Client: What are we working with?

Consultant: The target is the TP901-1 family phage major tail protein from Listeriaceae, or possibly one domain of it. The binder is a 94-residue minibinder. Structures and outcomes alike are computed here, not measured, so whether any design really binds is unknown.

Target sequence: MPTQTGFVVNAKTEYEIAELVESIESAEWLPLAGGIQEIKPSSEEEVDETAYYDGGGSKTKDVTGVSESYDVSGHRKYGDKAQDLIAGMFRKTGDNRKLYFKVKQVDGVTAQGIATASEIIPFGGAAETKGEFSVKISFDETPEEVAAP
Starting binder sequence: SNHNKGKTEQELEDERIYKRLFDRFADVVPDFYVKYIEKFTEKDNDDLNDLLELIQKKGSKPENFDKYSKLIDKMEKAKSPKEFLKLMRDFVNQ

Backbone model:
Amino acid sequence: MPTQTGFVVNAKTEYEIAELVESIESAEWLPLAGGIQEIKPSSEEEVDETAYYDGGGSKTKDVTGVSESYDVSGHRKYGDKAQDLIAGMFRKTGDNRKLYFKVKQVDGVTAQGIATASEIIPFGGAAETKGEFSVKISFDETPEEVAAP
Amino acid sequence: SNHNKGKTEQELEDERIYKRLFDRFADVVPDFYVKYIEKFTEKDNDDLNDLLELIQKKGSKPENFDKYSKLIDKMEKAKSPKEFLKLMRDFVNQ
Repeated sequence: MPTQTGFVVNAKTEYEIAELVESIESAEWLPLAGGIQEIKPSSEEEVDETAYYDGGGSKTKDVTGVSESYDVSGHRKYGDKAQDLIAGMFRKTGDNRKLYFKVKQVDGVTAQGIATASEIIPFGGAAETKGEFSVKISFDETPEEVAAP
Repeated sequence: SNHNKGKTEQELEDERIYKRLFDRFADVVPDFYVKYIEKFTEKDNDDLNDLLELIQKKGSKPENFDKYSKLIDKMEKAKSPKEFLKLMRDFVNQ
């Protein structure tokens, strides 16, 4: 796929979530946009070091996993379906924190899969501002890459 | 007083009081909303969002701290969105 060239004004990565259902193809996708000010991606690497007893004490260093997370922040907007879905998870644990998550790049390439909502703040923040909303959404496994339609 | 520097002892105390009030408010509102989410209409959601902004503005003023504390007490006990929103409207309008 050719890389995007030149400057693309106003193009943005798009984010959606959905309740888990029988299959991701049946998901009812909800835009994660209303009230949201910022979504920051991050990744963490898992690294193994292995020492071998081969008389010389050799070592190897391998990246064995990469976890992909998104820090979502903004102001709480009651009635926004994506925010309400996440806020409803606030007191839940385990599988009840799972959702489908979709990230659509500016070039249309989409990553999607099962993710976990953690670090939920359904309403909070500084006293003189609108109530904050935040959550961390982490793909449970490497997301499926789906080509643009 | 000198606007370039510090706050008076009263201003610092007022900030501490307001922070405690807002922390209680920020606990009550999300808990109530999740508990009664199926009974909030689209108009109720719009009203809630508007009233939250007005309450924060009014409740940050020291002359309203007692009324704001009483509002939060009543909101903790509300049993319906209609009651919850009425309490907020009454606070904003007095």

Client: Where does the starting design sit?

Consultant: Two binder helices lie on three parts of the target: the loop from Arg76 to Gly79, the helical stretch from Asp84 to Phe90, and the loop from Pro122 to Lys130. The target's Tyr78 is touched by both helices, and its Phe123 mostly by helix 1. Further along helix 1, the binder's Tyr18 and Phe22 reach the target's small residues Gly124 to Ala127. Each mutant is compared with the incumbent, which for now is this design.

Client: The first mutant has isoleucine in place of Val34 on helix 1 and phenylalanine in place of Asn49 on helix 2. How does it fare?

Consultant: Predicted affinity falls sharply, so the incumbent stays. Asn49 packs on the target's Lys77 and Tyr78 and hydrogen-bonds to the backbone of Tyr78; Val34 packs on Gly88. In the mutant, the model settles on no dependable placement for either new side chain. Phenylalanine cannot replace that hydrogen bond, which may matter, but the mutations are not separated.

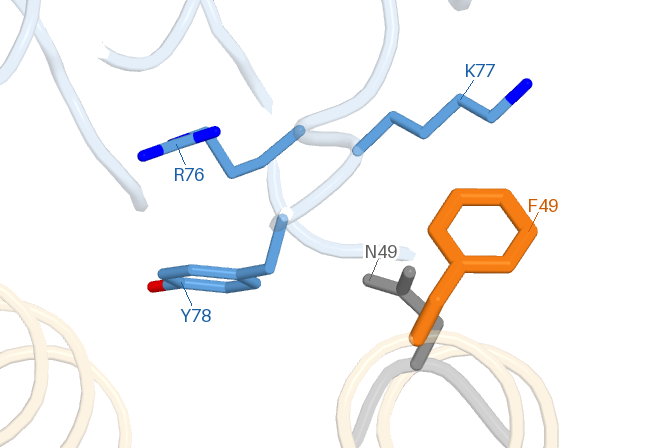
Phenylalanine in place of the binder's Asn49, laid onto the earlier design's pose near the target's Arg76, Lys77 and Tyr78, with the old side chain gray, the new one orange and the target blue. Only one of the repeated predictions is pictured each time, with dashes for its possible hydrogen bonds; some don't hold up in repeat predictions, and the text doesn't count them.

Client: And tryptophan in place of Ala26 on helix 1, with valine in place of Asn49?

Consultant: The modelled interaction gets much weaker, and the incumbent holds. Ala26 is a small residue resting on the target's Phe123, and Asn49 is the same polar anchor as before. Neither replacement has a trustworthy position. Tryptophan's bulk and valine's lack of a hydrogen-bonding side chain are both plausible causes, and this pair cannot tell them apart.

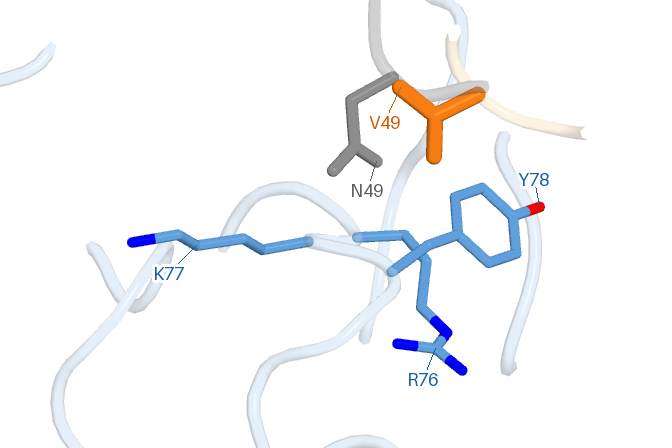
Valine in place of the binder's Asn49, near the target's Arg76, Lys77 and Tyr78.

Client: What about glutamine in place of Lys19, on helix 1?

Consultant: Predicted affinity rises, and this mutant becomes the incumbent, carrying Gln19 forward. Lys19 has no steady contact with the target. Gln19 packs on the target's Ala127 and hydrogen-bonds to its backbone. An uncharged polar side chain probably suits this exposed loop backbone better than lysine does.

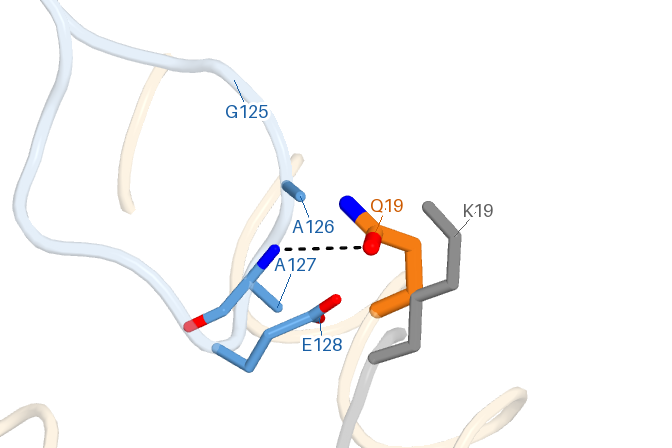
Glutamine in place of the binder's Lys19, near the target's Gly125, Ala126, Ala127 and Glu128.

Client: Next, isoleucine in place of Phe22 on helix 1 and leucine in place of Asn49?

Consultant: Predicted affinity is far lower, so neither mutation is kept. Phe22 packs on the target's Gly124 and Ala127, while Asn49 holds the Tyr78 backbone. With both replaced, the modelled position is no longer reliable. Isoleucine lacks the broad aromatic face of phenylalanine, which may count here, though the Asn49 change could equally be responsible.

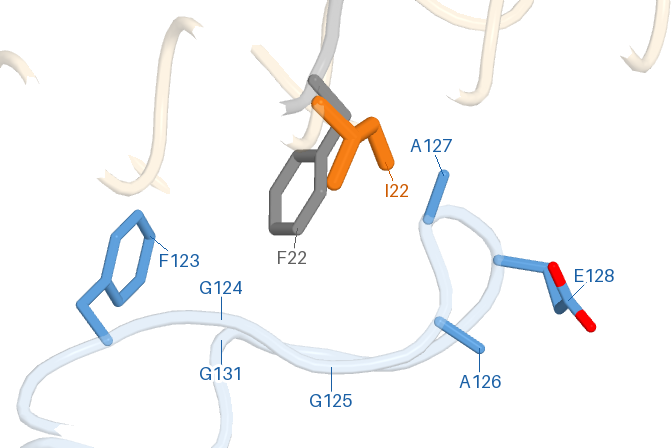
Isoleucine in place of the binder's Phe22, laid onto the earlier design's pose near the target's Gly124, Ala126 and Ala127.

Client: Now helix 2: lysine in place of Asn45 and methionine in place of Leu48?

Consultant: The modelled interaction weakens greatly, and the incumbent stays. Asn45 packs on the target's Tyr78 and Gly79; Lys45 keeps only Gly79. Met48 still packs on Tyr78, as Leu48 does. Elsewhere, Tyr18 loses its hydrogen bond to the Ala127 backbone and Gln19 its packing on Ala127, while Gln56 gains packing on Thr129 and Lys130. These shifts only partly explain so large a drop.

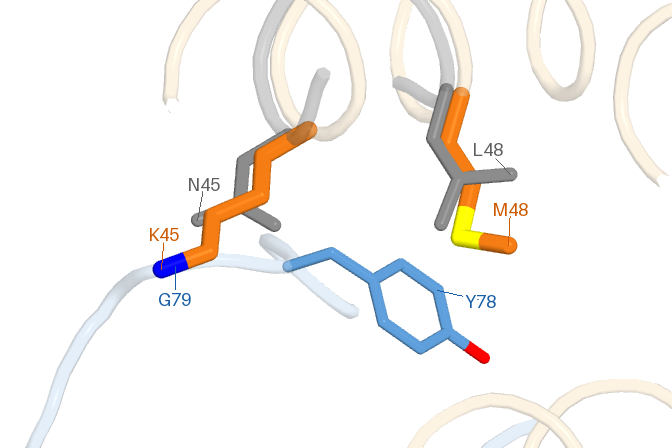
Lysine in place of the binder's Asn45 and methionine in place of Leu48, near the target's Tyr78 and Gly79.

Client: How about tyrosine in place of Phe25 on helix 1, with glutamine in place of Asn49?

Consultant: Much lower predicted affinity, and no change of incumbent. Tyr25 packs on the target's Phe123 just as Phe25 does. Gln49 still touches Tyr78, but its hydrogen bond moves to the backbone of Arg76. Gln19 also loses its contacts with Ala127, and Val29 leaves Tyr78. Glutamine is polar like asparagine but longer, so length may matter at position 49; the pairing leaves that unproven.

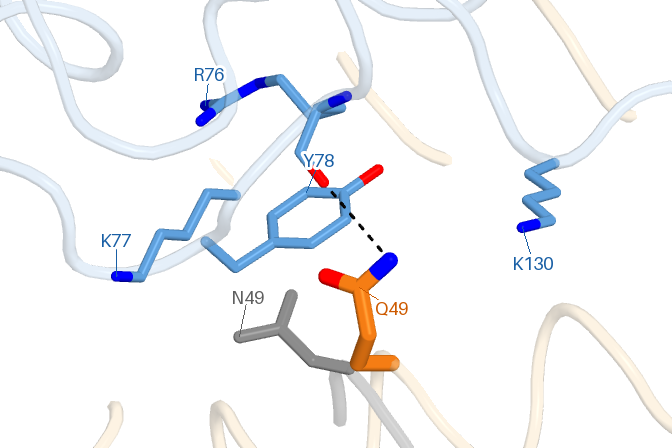
Glutamine in place of the binder's Asn49, near the target's Arg76, Lys77, Tyr78 and Lys130.

Client: And histidine in place of Phe22 with aspartate in place of Val29, both on helix 1?

Consultant: Predicted affinity drops steeply, and the incumbent remains. Phe22 packs on Gly124 and Ala127 of the target, Val29 on Tyr78. The mutant has no pose worth reading for either site. Both mutations put more polar side chains where nonpolar ones were packing, a likely but unseparated cause.

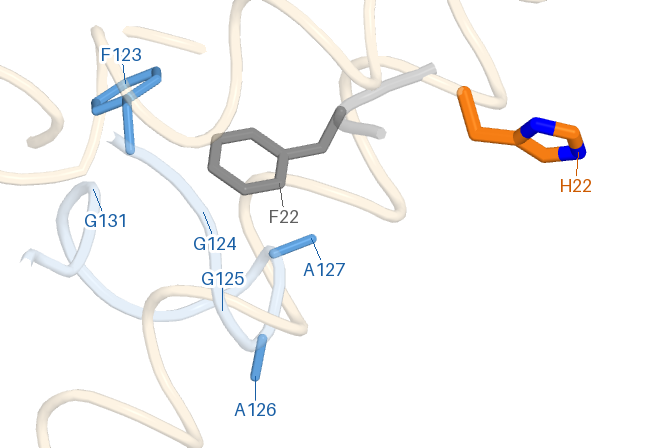
Histidine in place of the binder's Phe22, laid onto the earlier design's pose near the target's Gly124, Ala126 and Ala127.

Client: Tyrosine in place of Leu48 and leucine in place of Asn49, side by side on helix 2?

Consultant: This one is also far weaker in the model, so the incumbent is unchanged. Leu48 and Asn49 both work on the target's Tyr78, one by packing, the other by packing and a backbone hydrogen bond. After the swap, their placement is uncertain. Leucine cannot make that hydrogen bond, and tyrosine is much larger than leucine; either could hurt.

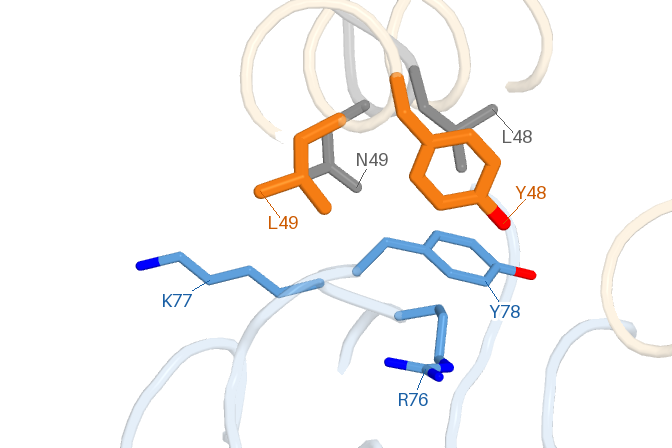
Tyrosine in place of the binder's Leu48 and leucine in place of Asn49, laid onto the earlier design's pose near the target's Arg76, Lys77 and Tyr78.

Client: What does glycine in place of Leu52, on helix 2, do by itself?

Consultant: It lowers predicted affinity severely, and the incumbent keeps Leu52. Leu52 packs on both Tyr78 and Phe123 of the target; Gly52 has no steady contact. As the only mutation, it takes the blame: glycine has no side chain to fill the space, which probably costs the packing on both rings.

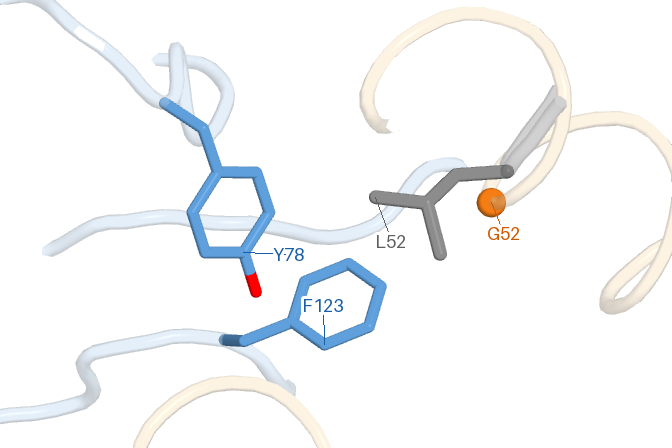
Glycine in place of the binder's Leu52, near the target's Tyr78 and Phe123.

Client: Phenylalanine in place of Asn45 and lysine in place of Glu53, again on helix 2?

Consultant: The modelled interaction is far weaker, and the incumbent stands. Asn45 packs on the target's Tyr78 and Gly79, and Glu53 forms a salt bridge with Lys130. Neither new residue is placed with any certainty. Lysine would bring positive charge towards the target's positive Lys130, a possible reason, but the phenylalanine may share the fault.

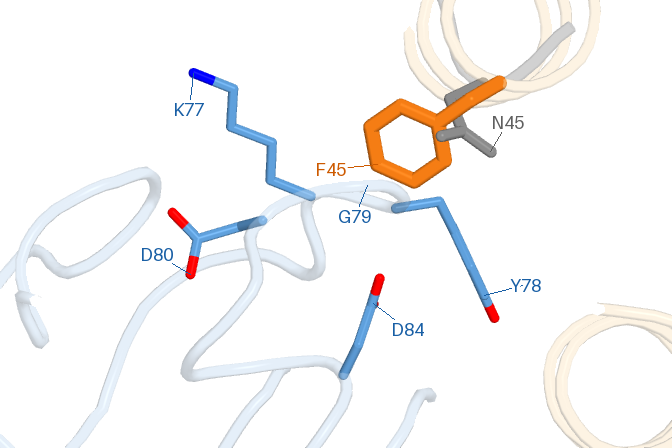
Phenylalanine in place of the binder's Asn45, laid onto the earlier design's pose near the target's Lys77, Tyr78, Gly79 and Asp84.

Client: Then histidine in place of Pro30 on helix 1, with isoleucine in place of Leu52 on helix 2?

Consultant: Predicted affinity is higher, and both mutations join Gln19 in the new incumbent. Pro30 packs on the target's Pro122 and Phe123; His30 keeps Pro122, leaves Phe123, and adds Ala87 and Phe90. Ile52 packs on Tyr78 and Phe123, as Leu52 does. Gln19 also gains a hydrogen bond to the Gly125 backbone. Histidine's aromatic ring may suit Phe90, but the pair shares the credit.

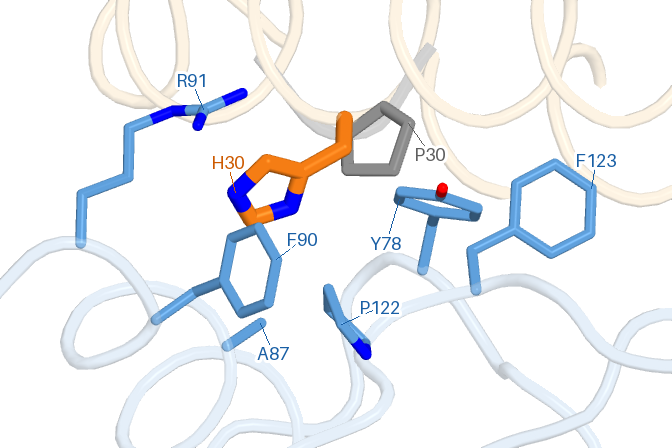
Histidine in place of the binder's Pro30, near the target's Ala87, Phe90, Pro122 and Phe123.

Client: Histidine in place of Phe25, alone, on helix 1?

Consultant: Predicted affinity is essentially unchanged, so the incumbent keeps Phe25. Phe25 packs on the target's Phe123, and His25 has no steady contact. Val29 also leaves Phe123, while Tyr18 and Gln56 lose hydrogen bonds to the backbones of Ala127 and Thr129. The contacts do not explain why these losses cost so little.

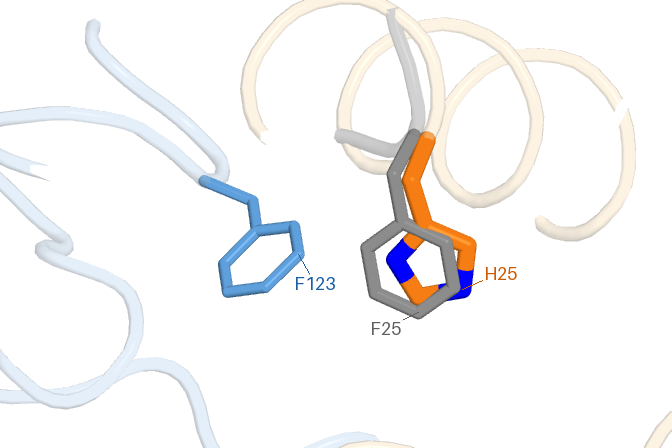
Histidine in place of the binder's Phe25, near the target's Phe123.

Client: Leucine in place of Gln19 and isoleucine in place of Asn49?

Consultant: A very large fall in predicted affinity, and the incumbent stays. Gln19 hydrogen-bonds to the backbones of the target's Gly125 and Ala127 and packs on Ala126 and Ala127; Asn49 holds the Tyr78 backbone. The mutant's pose is too uncertain to read. Both mutations remove side chains that can hydrogen-bond, a likely cause, without showing which matters more.

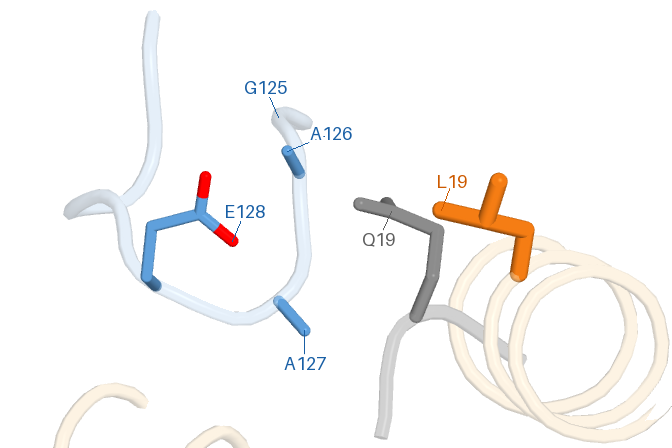
Leucine in place of the binder's Gln19, near the target's Gly125, Ala126, Ala127 and Glu128.

Client: Threonine in place of Ala26, alone?

Consultant: It makes about no difference to predicted affinity, and the incumbent keeps Ala26. Thr26 still packs on the target's Phe123 and adds Gly124. Against that, Tyr18 loses its hydrogen bond to the Ala127 backbone and Phe22 its packing on Phe123. Gains and losses may simply cancel.

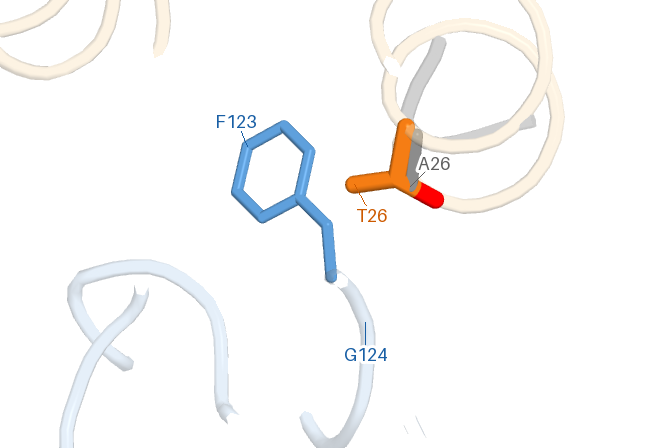
Threonine in place of the binder's Ala26, near the target's Phe123 and Gly124.

Client: Methionine in place of Arg20 and proline in place of Asp27, both on helix 1?

Consultant: The modelled interaction gets stronger, and both mutations enter the incumbent. Position 20 has no steady target contact before or after. Asp27 has none either, but Pro27 packs on the target's Phe123. His30 also reaches Phe123 and Val34 packs on Gly88, while Phe22, Phe25 and Val29 leave Phe123. Nonpolar proline probably suits that ring better than charged aspartate, though Met20's share is unknown.

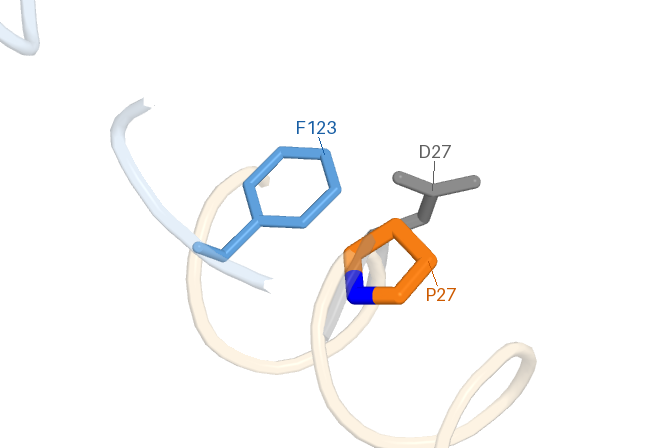
Proline in place of the binder's Asp27, near the target's Phe123.

Client: Isoleucine in place of Gln19 and methionine in place of Pro27?

Consultant: Predicted affinity is plainly lower, and the incumbent holds. Ile19 loses both backbone hydrogen bonds and only grazes the target's Ala127. Met27 packs on Phe90 as well as Phe123. Phe22 drops Ala126 and Ala127, Val34 leaves Gly88, and Asn49 gains Lys77. Losing glutamine's polar group is the likelier cause, but the two mutations come together.

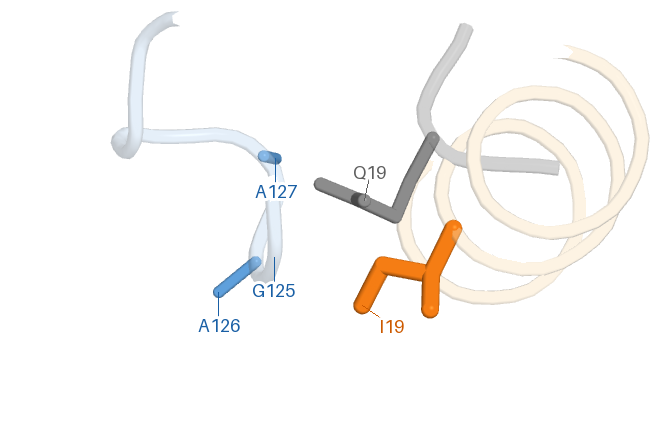
Isoleucine in place of the binder's Gln19, near the target's Gly125, Ala126 and Ala127.

Client: Serine in place of Ala26 on helix 1 and leucine in place of Glu53 on helix 2?

Consultant: Predicted affinity barely moves, so the incumbent is kept. Ser26 still packs on the target's Phe123 and adds a hydrogen bond to the Gly124 backbone. Leu53 packs on Lys130 but gives up Glu53's salt bridge. One change may offset the other; the pair cannot show it.

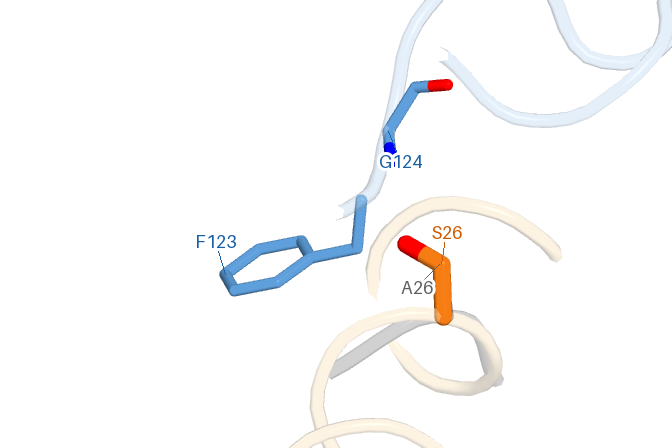
Serine in place of the binder's Ala26, near the target's Phe123 and Gly124.

Client: Which design finishes best?

Consultant: The incumbent with Gln19, Met20, Pro27, His30 and Ile52. Its predicted affinity is far higher than the starting design's.

Final binder sequence: SNHNKGKTEQELEDERIYQMLFDRFAPVVHDFYVKYIEKFTEKDNDDLNDLIELIQKKGSKPENFDKYSKLIDKMEKAKSPKEFLKLMRDFVNQ

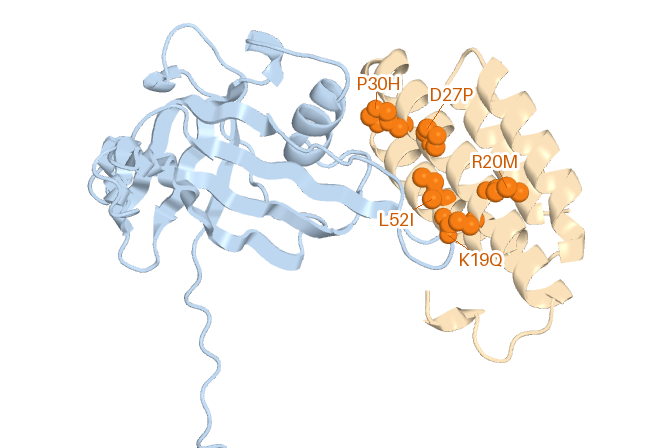
The whole final complex, with the target pale blue, the binder pale orange, and the side chains that differ from the start shown as orange spheres.

Client: So what does this target want from a binder?

Consultant: The predictions favor nonpolar packing around the target's Tyr78 and Phe123, plus polar side chains that reach exposed loop backbone. At position 52, keep a branched nonpolar residue: leucine and isoleucine both pack there, and glycine alone is very costly. At 19, favor glutamine; leucine and isoleucine both appear in weaker mutants, though always with a second mutation. Keep asparagine at 49: every replacement tried, greasy or polar, comes with a steep predicted loss, but never in isolation.

Phenylalanine at 22, asparagine at 45 and leucine at 48 also look worth keeping, with the same doubt. Histidine at 30 and proline at 27 fit the surface around Phe90, Pro122 and Phe123, though each arrived with a partner. Position 26 tolerates alanine, threonine and probably serine; tryptophan is a risk. Position 25 is forgiving, since histidine there changes little.

At 53, avoid lysine facing the target's Lys130; glutamate's salt bridge is reasonable but may not be essential. Asp31, which pairs with Arg91, and Tyr33, which hydrogen-bonds to Asp84 and the Gly79 backbone, are never varied, so their value is read from contacts alone.